Side-chain choices in a minibinder for secondary thiamine-phosphate synthase enzyme

How does a small helical protein grip a surface made mostly of loops? This site on secondary thiamine-phosphate synthase enzyme mixed exposed hydrophobic groups with charged side chains and open backbone, so a binder had to cover the greasy parts while finding partners for the polar ones. Every structure and outcome here came from prediction, with nothing measured at the bench.

Target sequence: MRIVSRLVDLQSTDTLDFIEITDKVQAELTASGIKEGLVNIQSLHTTMAVVVNEAEPLLISDMKKLLEELAPRNREYAHDDFKARTVNLCKAECANGHSHNKALHLPTSVMLNILDGKLQLGTWQRVFAIELDRPRPRKVALQIIGG

Starting binder sequence: GIEEKYQKVARESLDLTLEVFEKHGVKQPYDEAQYYENAKKYMTPEEYKLYQELMAFLDKNEPIV

Structure prediction before any mutation:
């Protein structure tokens, strides 16, 4: 039984950027030498989600529309009331209340089986890291457990 | 400590930009590129010099987020 931890560096390019990371995860799995086990794929950011879904462009367009309906960017959020904000201030505060509220509806991590050194995925299943905020450098943590 | 000082400087930087952007009818943007462009466009040379000093501190001491 081995535990292998990896970080995957990503650069998002827009709000609602659906970054397919299936091949990146598989490459790290292959490098680990683990053939049977589990991998946990976990975002390290409050405004980036990790999901499994179909990589079909029209479906991705539909999912972007759904996320906007759930938490529109052009809505007033208390998190963006920068006169009132006193906690967790950052440099160059940008309006991002929508991104946190979108994230509330999505998982931070997924766990997938490893069989014969490969992610156990159905034919149409792909792994996405979803940028919910704005173009940013991002990290996704992998923890691979097995033998 | 350094965390408390970071929050104070972040507050000062935010107050500066809020005042400047309000005077010019500009809301806080959705992304940093627009934020930095607005600061450069609307701040006086004196305001911008202070802004750059505050940002240099924040850049050097940015917490992991």
């Amino acid at each position: 039984m081995r535990i292998v931890s990896r970080l995957v560096d990503l650069q998002s390019t827009d709000t609602l950027d659906f970054i397919e990371i299936t091949d990146k995860v598989q490459a790290e799995l292959t490098a680990s030498g683990i053939k049977e086990g589990l991998v946990n794929i976990q975002s390290l950011h409050t405004t980036m989600a990790v999901v499994v879904n179909e990589a079909e462009p029209l479906l991705i367009s539909d999912m972007k529309k759904l996320l906007e309906e759930l938490a529109p960017r052009n809505r007033e959020y208390a998190h963006d009331d920068f006169k009132a904000r006193t906690v967790n201030l950052c440099k160059a505060e940008c309006a991002n209340g929508h991104s946190h509220n979108k994230a509330l509806h999505l998982p931070t991590s997924v766990m997938l089986n490893i069989l014969d050194g490969k992610l156990q995925l159905g034919t149409w299943q792909r792994v996405f890291a979803i940028e919910l905020d704005r173009p940013r450098p991002r990290k996704v943590a992998l923890q691979i457990i097995g033998g | 400590g350094i965390e408390e000082k970071y929050q104070k400087v972040a507050r000062e930087s935010l107050d500066l930009t809020l005042e400047v952007f309000e005077k010019h009818g500009v809301k806080q943007p959705y992304d940093e590129a627009q934020y930095y462009e607005n600061a450069k466009k609307y701040m006086t040379p004196e305001e911008y010099k202070l802004y750059q000093e505050l940002m240099a501190f924040l850049d050097k001491n940015e917490p992991i987020v």

In the starting model, the binder's first helix lay against target Phe82, Lys83 and Leu89. The following loop and second helix met target residues 92 to 95 and Arg134, while the third helix faced target Lys91. Each design made substitutions in the current lead, initially this starting binder, and was compared with it.

Design 1, Gln28Ala/Tyr30Glu/Leu58Met, scored level with the start. In the binder's loop, Ala28 gave up the contact with target Phe82, and Glu30 only grazed the target where tyrosine had rested on Arg73 and Ala95. Met58 lay against target Lys91 much as leucine had. New hydrogen bonds from binder Gln7 and Tyr35 to the target's backbone may have offset the losses. The current lead stayed unchanged.

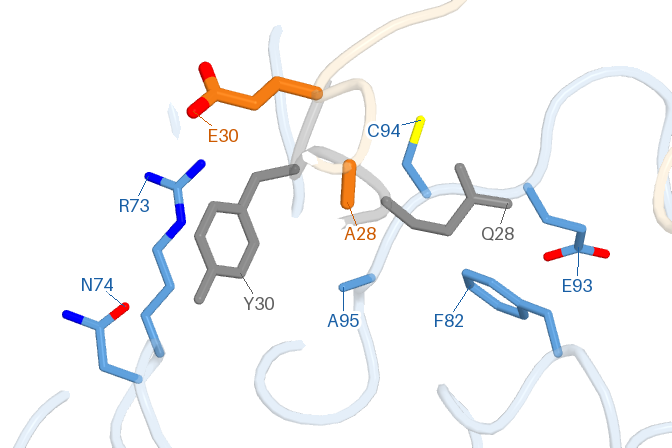
Tyr30Glu and Gln28Ala near target Arg73, Phe82 and Ala95, with old side chains gray, new ones orange and target residues blue. Dashes in these pictures mark polar contacts in a single prediction; the text follows the consensus of the predictions, so the two can differ.

Design 2, Glu32Trp/Met55Asp, scored far above the start. Loop residue Glu32 had formed a salt bridge with target Arg134. Tryptophan surrendered that bridge but kept the packing on Cys94 and Arg134 and reached Pro135, a surface suited to a broad, flat ring. On the third helix, Asp55 added a salt bridge to target Lys91, which methionine had merely leaned on. Either could have driven the gain, and both were carried forward in the new current lead.

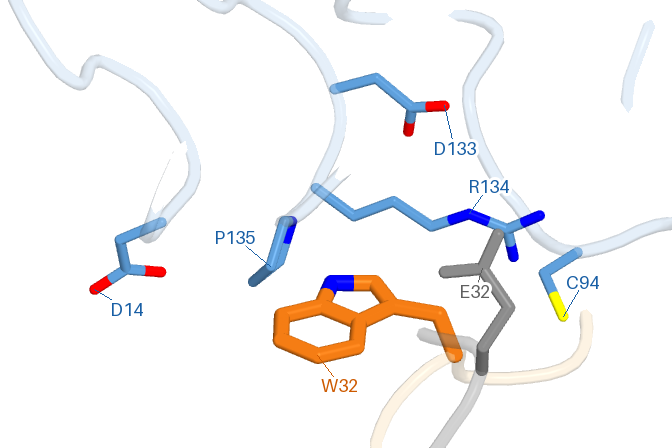
Glu32Trp beside target Cys94, Arg134 and Pro135, with the old binder laid onto the new pose.

With design 3, Leu14Arg/Gln28Leu/Trp32Glu, predicted affinity was much lower. No reliable complex emerged, so only the old contacts could guide interpretation. Arginine put a charge where Leu14 had covered target Phe82, Leu28 could not repeat glutamine's hydrogen bond to that residue's backbone, and the ring at position 32 was gone.

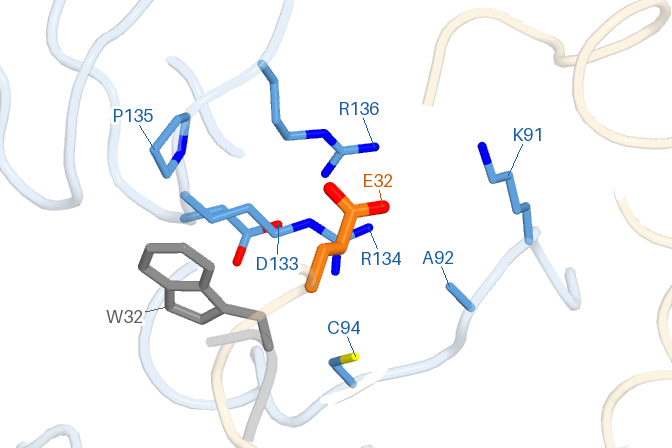
Trp32Glu near target Cys94, Arg134 and Pro135, with the variant laid onto the earlier design's pose.

Design 4, Arg11Trp/Asp31Glu/Tyr35Trp, fell far below the current lead, and its placement was uncertain. Arg11, on the first helix, had hydrogen-bonded to the backbone of target Phe82 and Arg85 while lying against Leu89, a double role that a rigid indole would struggle to fill. Trp35 also added bulk where tyrosine had met target Ala92 and Cys94, whereas Asp31 had hardly been engaged.

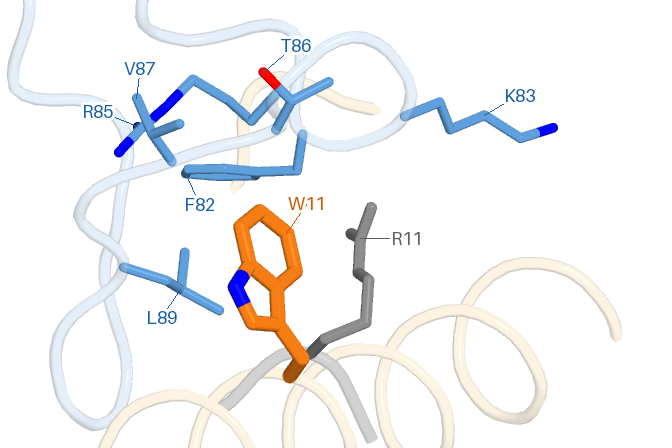
Arg11Trp beside target Phe82, Arg85 and Leu89.

Design 5, Leu18Ile/Gln28Val/Asp59Glu, scored above the current lead. Ile18 kept leucine's contacts with target Phe82 and Lys83, and Glu59 kept the salt bridge to target Lys91. Val28 lost glutamine's hydrogen bond and only brushed Phe82. Its neighbors gained, however: binder Pro29 settled on Phe82, and Tyr30 picked up target Cys94 and a hydrogen bond to the backbone of Glu93. A better-seated loop may explain the improvement, though no single substitution could be credited. All three entered the current lead.

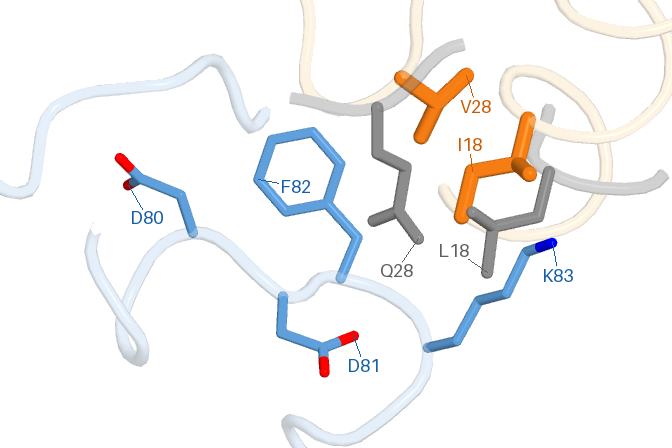
Leu18Ile and Gln28Val near target Asp80, Phe82 and Lys83.

Design 6, Ile18Leu/Tyr36Gly/Leu58Tyr, scored well below this new lead and could not be placed with confidence. Leucine had already been tolerated at position 18, which cast more suspicion on the others. Tyr36 had scarcely touched the target, but glycine could have loosened the second helix, and Tyr58 may have crowded target Lys91 where leucine had fitted.

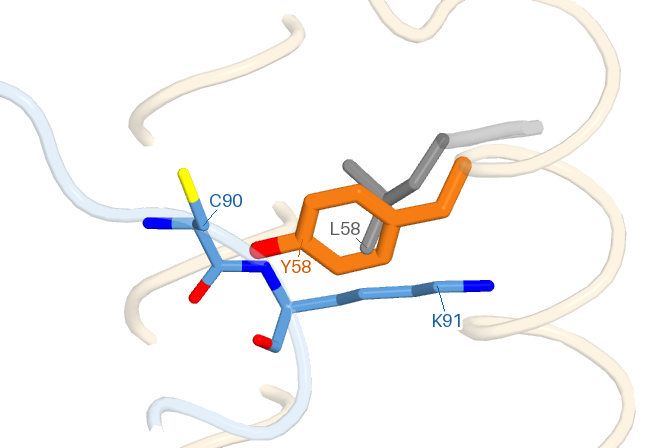
Leu58Tyr beside target Cys90 and Lys91.

For design 7, Tyr51Phe/Asp55Met, predicted affinity was far lower, with no dependable pose. Methionine removed the carboxylate that had paired Asp55 with target Lys91, a plausible cost. Yet Tyr51, also on the third helix, had no lasting target contact, and its hydroxyl might have mattered within the binder itself.

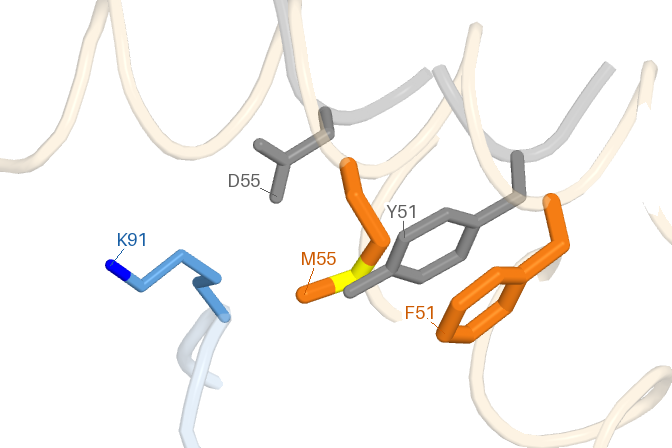
Asp55Met and Tyr51Phe with target Lys91.

Design 8, Trp32Met/Tyr35Phe/Glu59Asp, scored far below the current lead. Phe35 still packed on target Ala92 and Cys94, and Asp59 still paired with Lys91. The larger difference lay at position 32, where tryptophan had by now been touching target Arg73, Cys94, Arg134 and Pro135 and hydrogen-bonding to the backbone of Asp133. Methionine kept Cys94 and Arg134 and added Ala92, but lost the rest, while binder Pro29 and Tyr30 left Phe82. Hydrophobicity alone seemed a poor replacement for the indole's breadth and NH group.

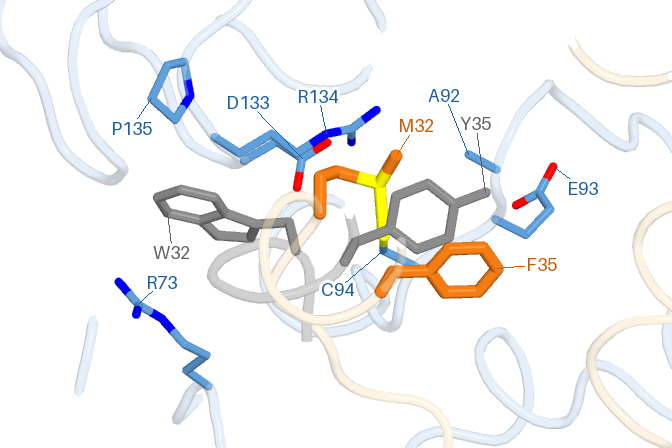
Trp32Met and Tyr35Phe near target Ala92, Cys94, Asp133, Arg134 and Pro135.

Design 9, Arg11Met/Asp31Glu/Asp55Glu, also came in far below, without a credible complex. Methionine could mimic arginine's hydrocarbon stem against target Leu89, but could not donate its hydrogen bonds. The other substitutions lengthened acids that had formed salt bridges, Asp31 with target Arg73 and Asp55 with target Lys91, perhaps putting their charges out of position.

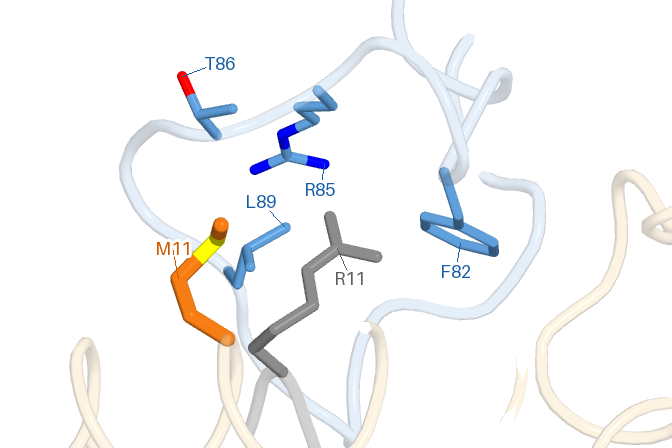
Arg11Met beside target Phe82, Arg85 and Leu89.

In design 10, Trp32Glu/Tyr35Lys, predicted affinity was sharply lower and the binding mode unresolved. Both aromatic rings had rested on target Cys94, with Tyr35 also covering Ala92. Flexible, charged side chains probably shielded that patch poorly.

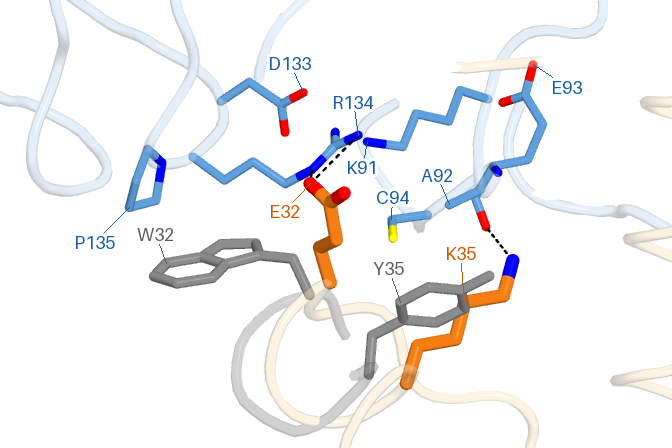
Trp32Glu and Tyr35Lys near target Ala92, Cys94 and Arg134.

Design 11, Ala10Leu/Arg11Gln, scored far below the current lead and yielded no trustworthy pose. Both first-helix positions had touched target Leu89. Leucine may have been too large for alanine's place, and glutamine, although a hydrogen-bond donor, may have been too short to reach the backbone that arginine had held.

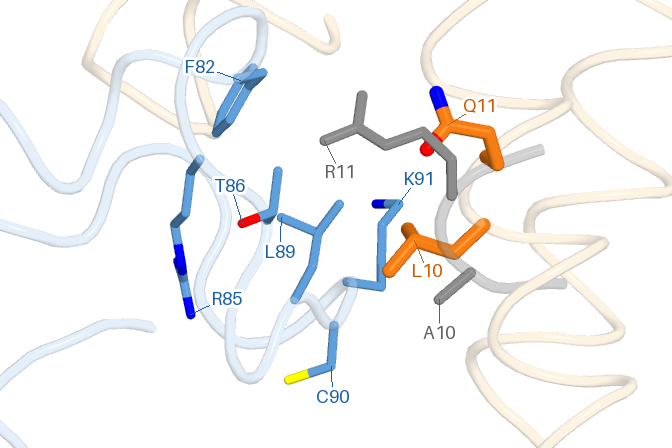
Ala10Leu and Arg11Gln beside target Phe82, Arg85 and Leu89.

Design 12, Gln7Pro/Tyr36Trp/Val65Trp, landed well below as well, with its position in doubt. Gln7 had packed on target Asn88 and Leu89 and hydrogen-bonded to the latter's backbone. Proline could not donate that bond and risked distorting the first helix. At the binder's tip, Val65 had nestled against target Cys90, its backbone bonding to His45 and Arg138, and tryptophan might not have fitted there. Trp36 enlarged a residue with only marginal contact.

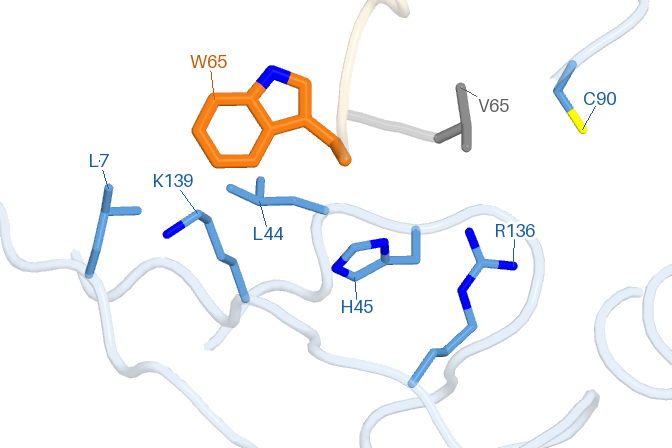
Val65Trp among target Leu44, His45, Cys90 and Lys139.

Predicted affinity for design 13, Arg11Glu/Leu14Ile/Glu59Met, was much lower, and no convincing complex formed. Glutamate offered hydrogen-bond acceptors where the target's backbone had been receiving bonds from arginine. Ile14 changed the shape presented to target Phe82 and Glu93, and Met59 removed a charge partner for target Lys91. Any of these could have contributed.

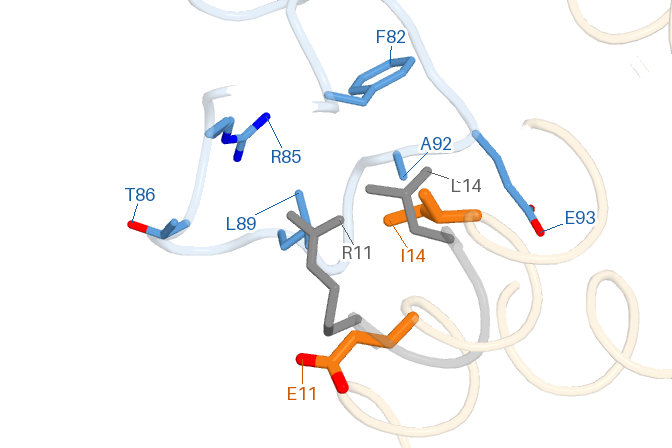
Leu14Ile and Arg11Glu near target Phe82, Arg85, Leu89 and Glu93.

Design 14, Pro29Phe/Tyr30Thr/Asp55Glu, scored far below the current lead. Phe29 kept proline's contact with target Phe82 and gained a backbone hydrogen bond to Ala95, but lost Asp80. Thr30 merely skimmed Ala95, whereas tyrosine had spanned target Phe82 and Cys94 and bonded to Glu93 and Ala95. Glu55 lost the salt bridge to target Lys91 despite keeping its charge, suggesting that length mattered there too.

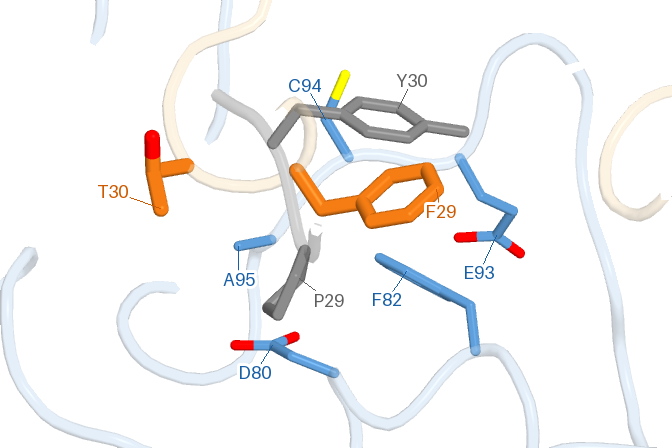
Pro29Phe and Tyr30Thr near target Asp80, Phe82, Cys94 and Ala95.

Design 15, Val28Ile/Trp32Glu/Asp55Met, was likewise far below. Ile28 gained packing on target Phe82 and Cys94, and Glu32 formed salt bridges with target Lys91 and Arg134. But the indole's contacts with Arg73, Asp133 and Pro135 disappeared, Met55 could not pair with Lys91, and binder Pro29 and Tyr30 slid off Phe82. The new, probably water-exposed ion pairs apparently did not repay those losses.

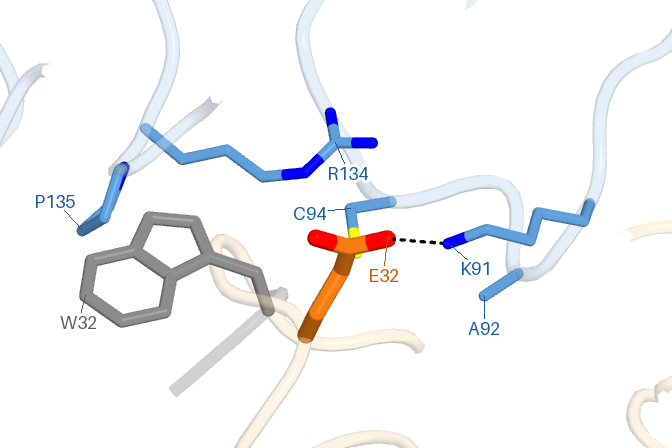
Trp32Glu near target Lys91, Cys94 and Arg134, with the old binder laid onto the new pose.

Design 16, Trp32Glu/Glu37Ala/Asp55Met, had much lower predicted affinity. Position 37, on the second helix, made no steady target contact with either side chain. Glu32 paired with target Arg134, Met55 only packed on Lys91, and the loop again shifted on Phe82. Undoing both substitutions of design 2 was the likelier cause.

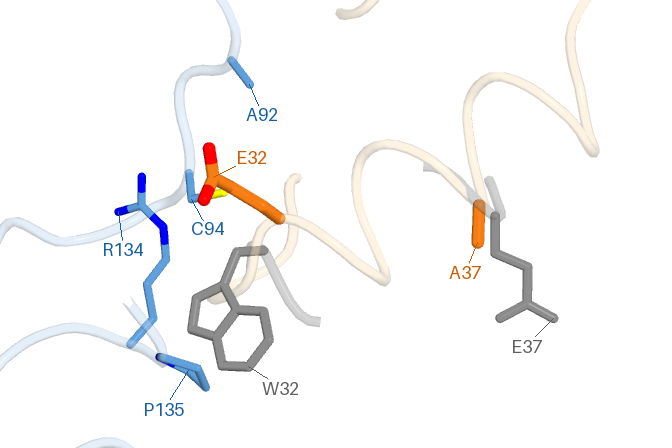
Trp32Glu and Glu37Ala with target Cys94, Arg134 and Pro135, the old binder laid onto the new pose.

Design 17, Ile18Asn/Trp32Glu/Asp55Met, scored a long way below the current lead. Asn18 gained a hydrogen bond to the backbone of target Phe82 but lost isoleucine's packing on Lys83. Glu32 and Met55 behaved much as in design 15, so asparagine's own effect could not be separated out.

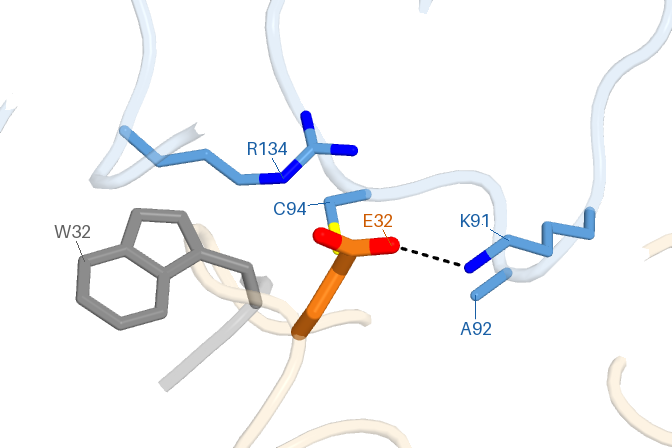
Trp32Glu beside target Lys91, Cys94 and Arg134, with the old binder laid onto the new pose.

For design 18, Ile18Leu/Trp32Glu, predicted affinity was again far lower. Here Asp55 remained, and Leu18 touched the same target residues as isoleucine. Glu32 paired with target Lys91 and Arg134 but packed only on the latter, and binder Pro29 and Tyr30 left Phe82. This strongly suggested that losing tryptophan was costly in itself, perhaps because it helped position the whole loop.

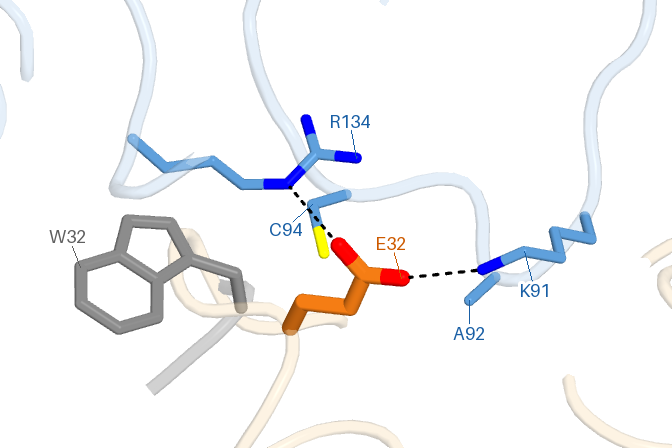
Trp32Glu with target Lys91, Ala92, Cys94 and Arg134, the old binder laid onto the new pose.

Design 19, Tyr35Gln/Leu58Val, scored far below the current lead and found no secure placement. Glutamine removed the ring covering target Ala92 and Cys94, while valine shortened the side chain lying along target Lys91. Both plausibly thinned the packing around the same target loop.

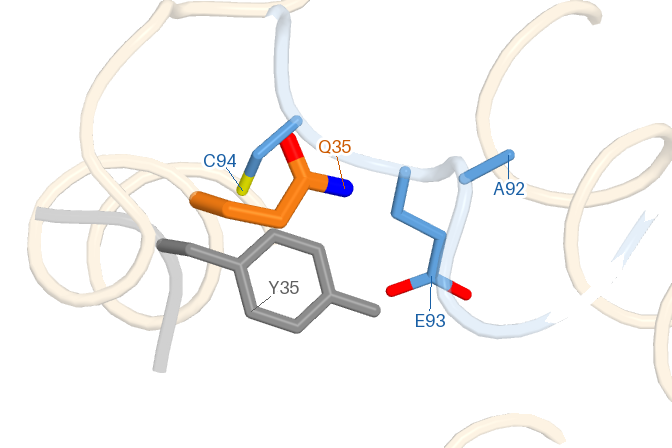
Tyr35Gln beside target Ala92, Glu93 and Cys94.

The best binder overall was design 5, which carried Leu18Ile/Gln28Val/Glu32Trp/Met55Asp/Asp59Glu. It scored far above the start, and its interface was predicted with confidence.

Best binder sequence: GIEEKYQKVARESLDLTIEVFEKHGVKVPYDWAQYYENAKKYMTPEEYKLYQELDAFLEKNEPIV

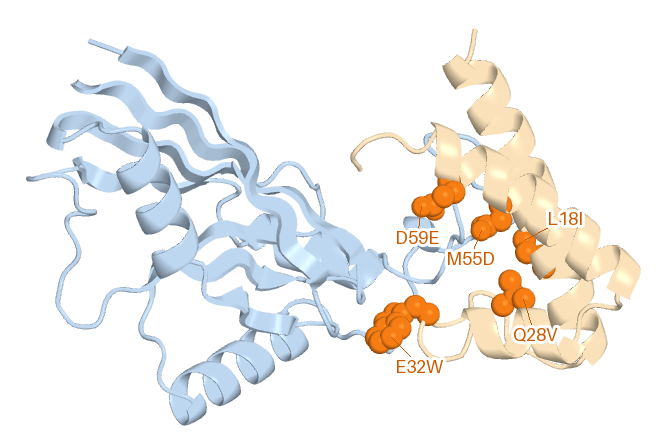
The whole final complex, with the target pale blue, the binder pale orange and side chains differing from the start as orange spheres.

So what did this target want? Because substitutions always came in groups, the answer was an inference, but the predictions most clearly favored tryptophan at binder position 32, spread over target Cys94, Arg134 and Pro135 and bonded to the backbone of Asp133. They also favored Arg11, whose reach and donor groups suited the backbone of target Phe82 and Arg85. Around target Lys91, they preferred a short acid at 55, another acid at 59 and a medium-sized hydrophobic side chain at 58.

The remaining modelled interface rested on binder Gln7 and a small Ala10 against target Leu89, aliphatic residues at 14 and 18 with Pro29 against target Phe82, and rings at 30 and 35 beside target Cys94. Binder Glu22, Asp31 and Glu62 paired with target Lys83, Arg73 and Arg136, and the tail added packing through Ile64 and Val65. The predictions argued against trading the tryptophan for a salt bridge, replacing Arg11, neutralizing or lengthening Asp55, or making position 35 nonaromatic. More tentatively, they discouraged extra bulk at close contacts and glycine or proline within the helices.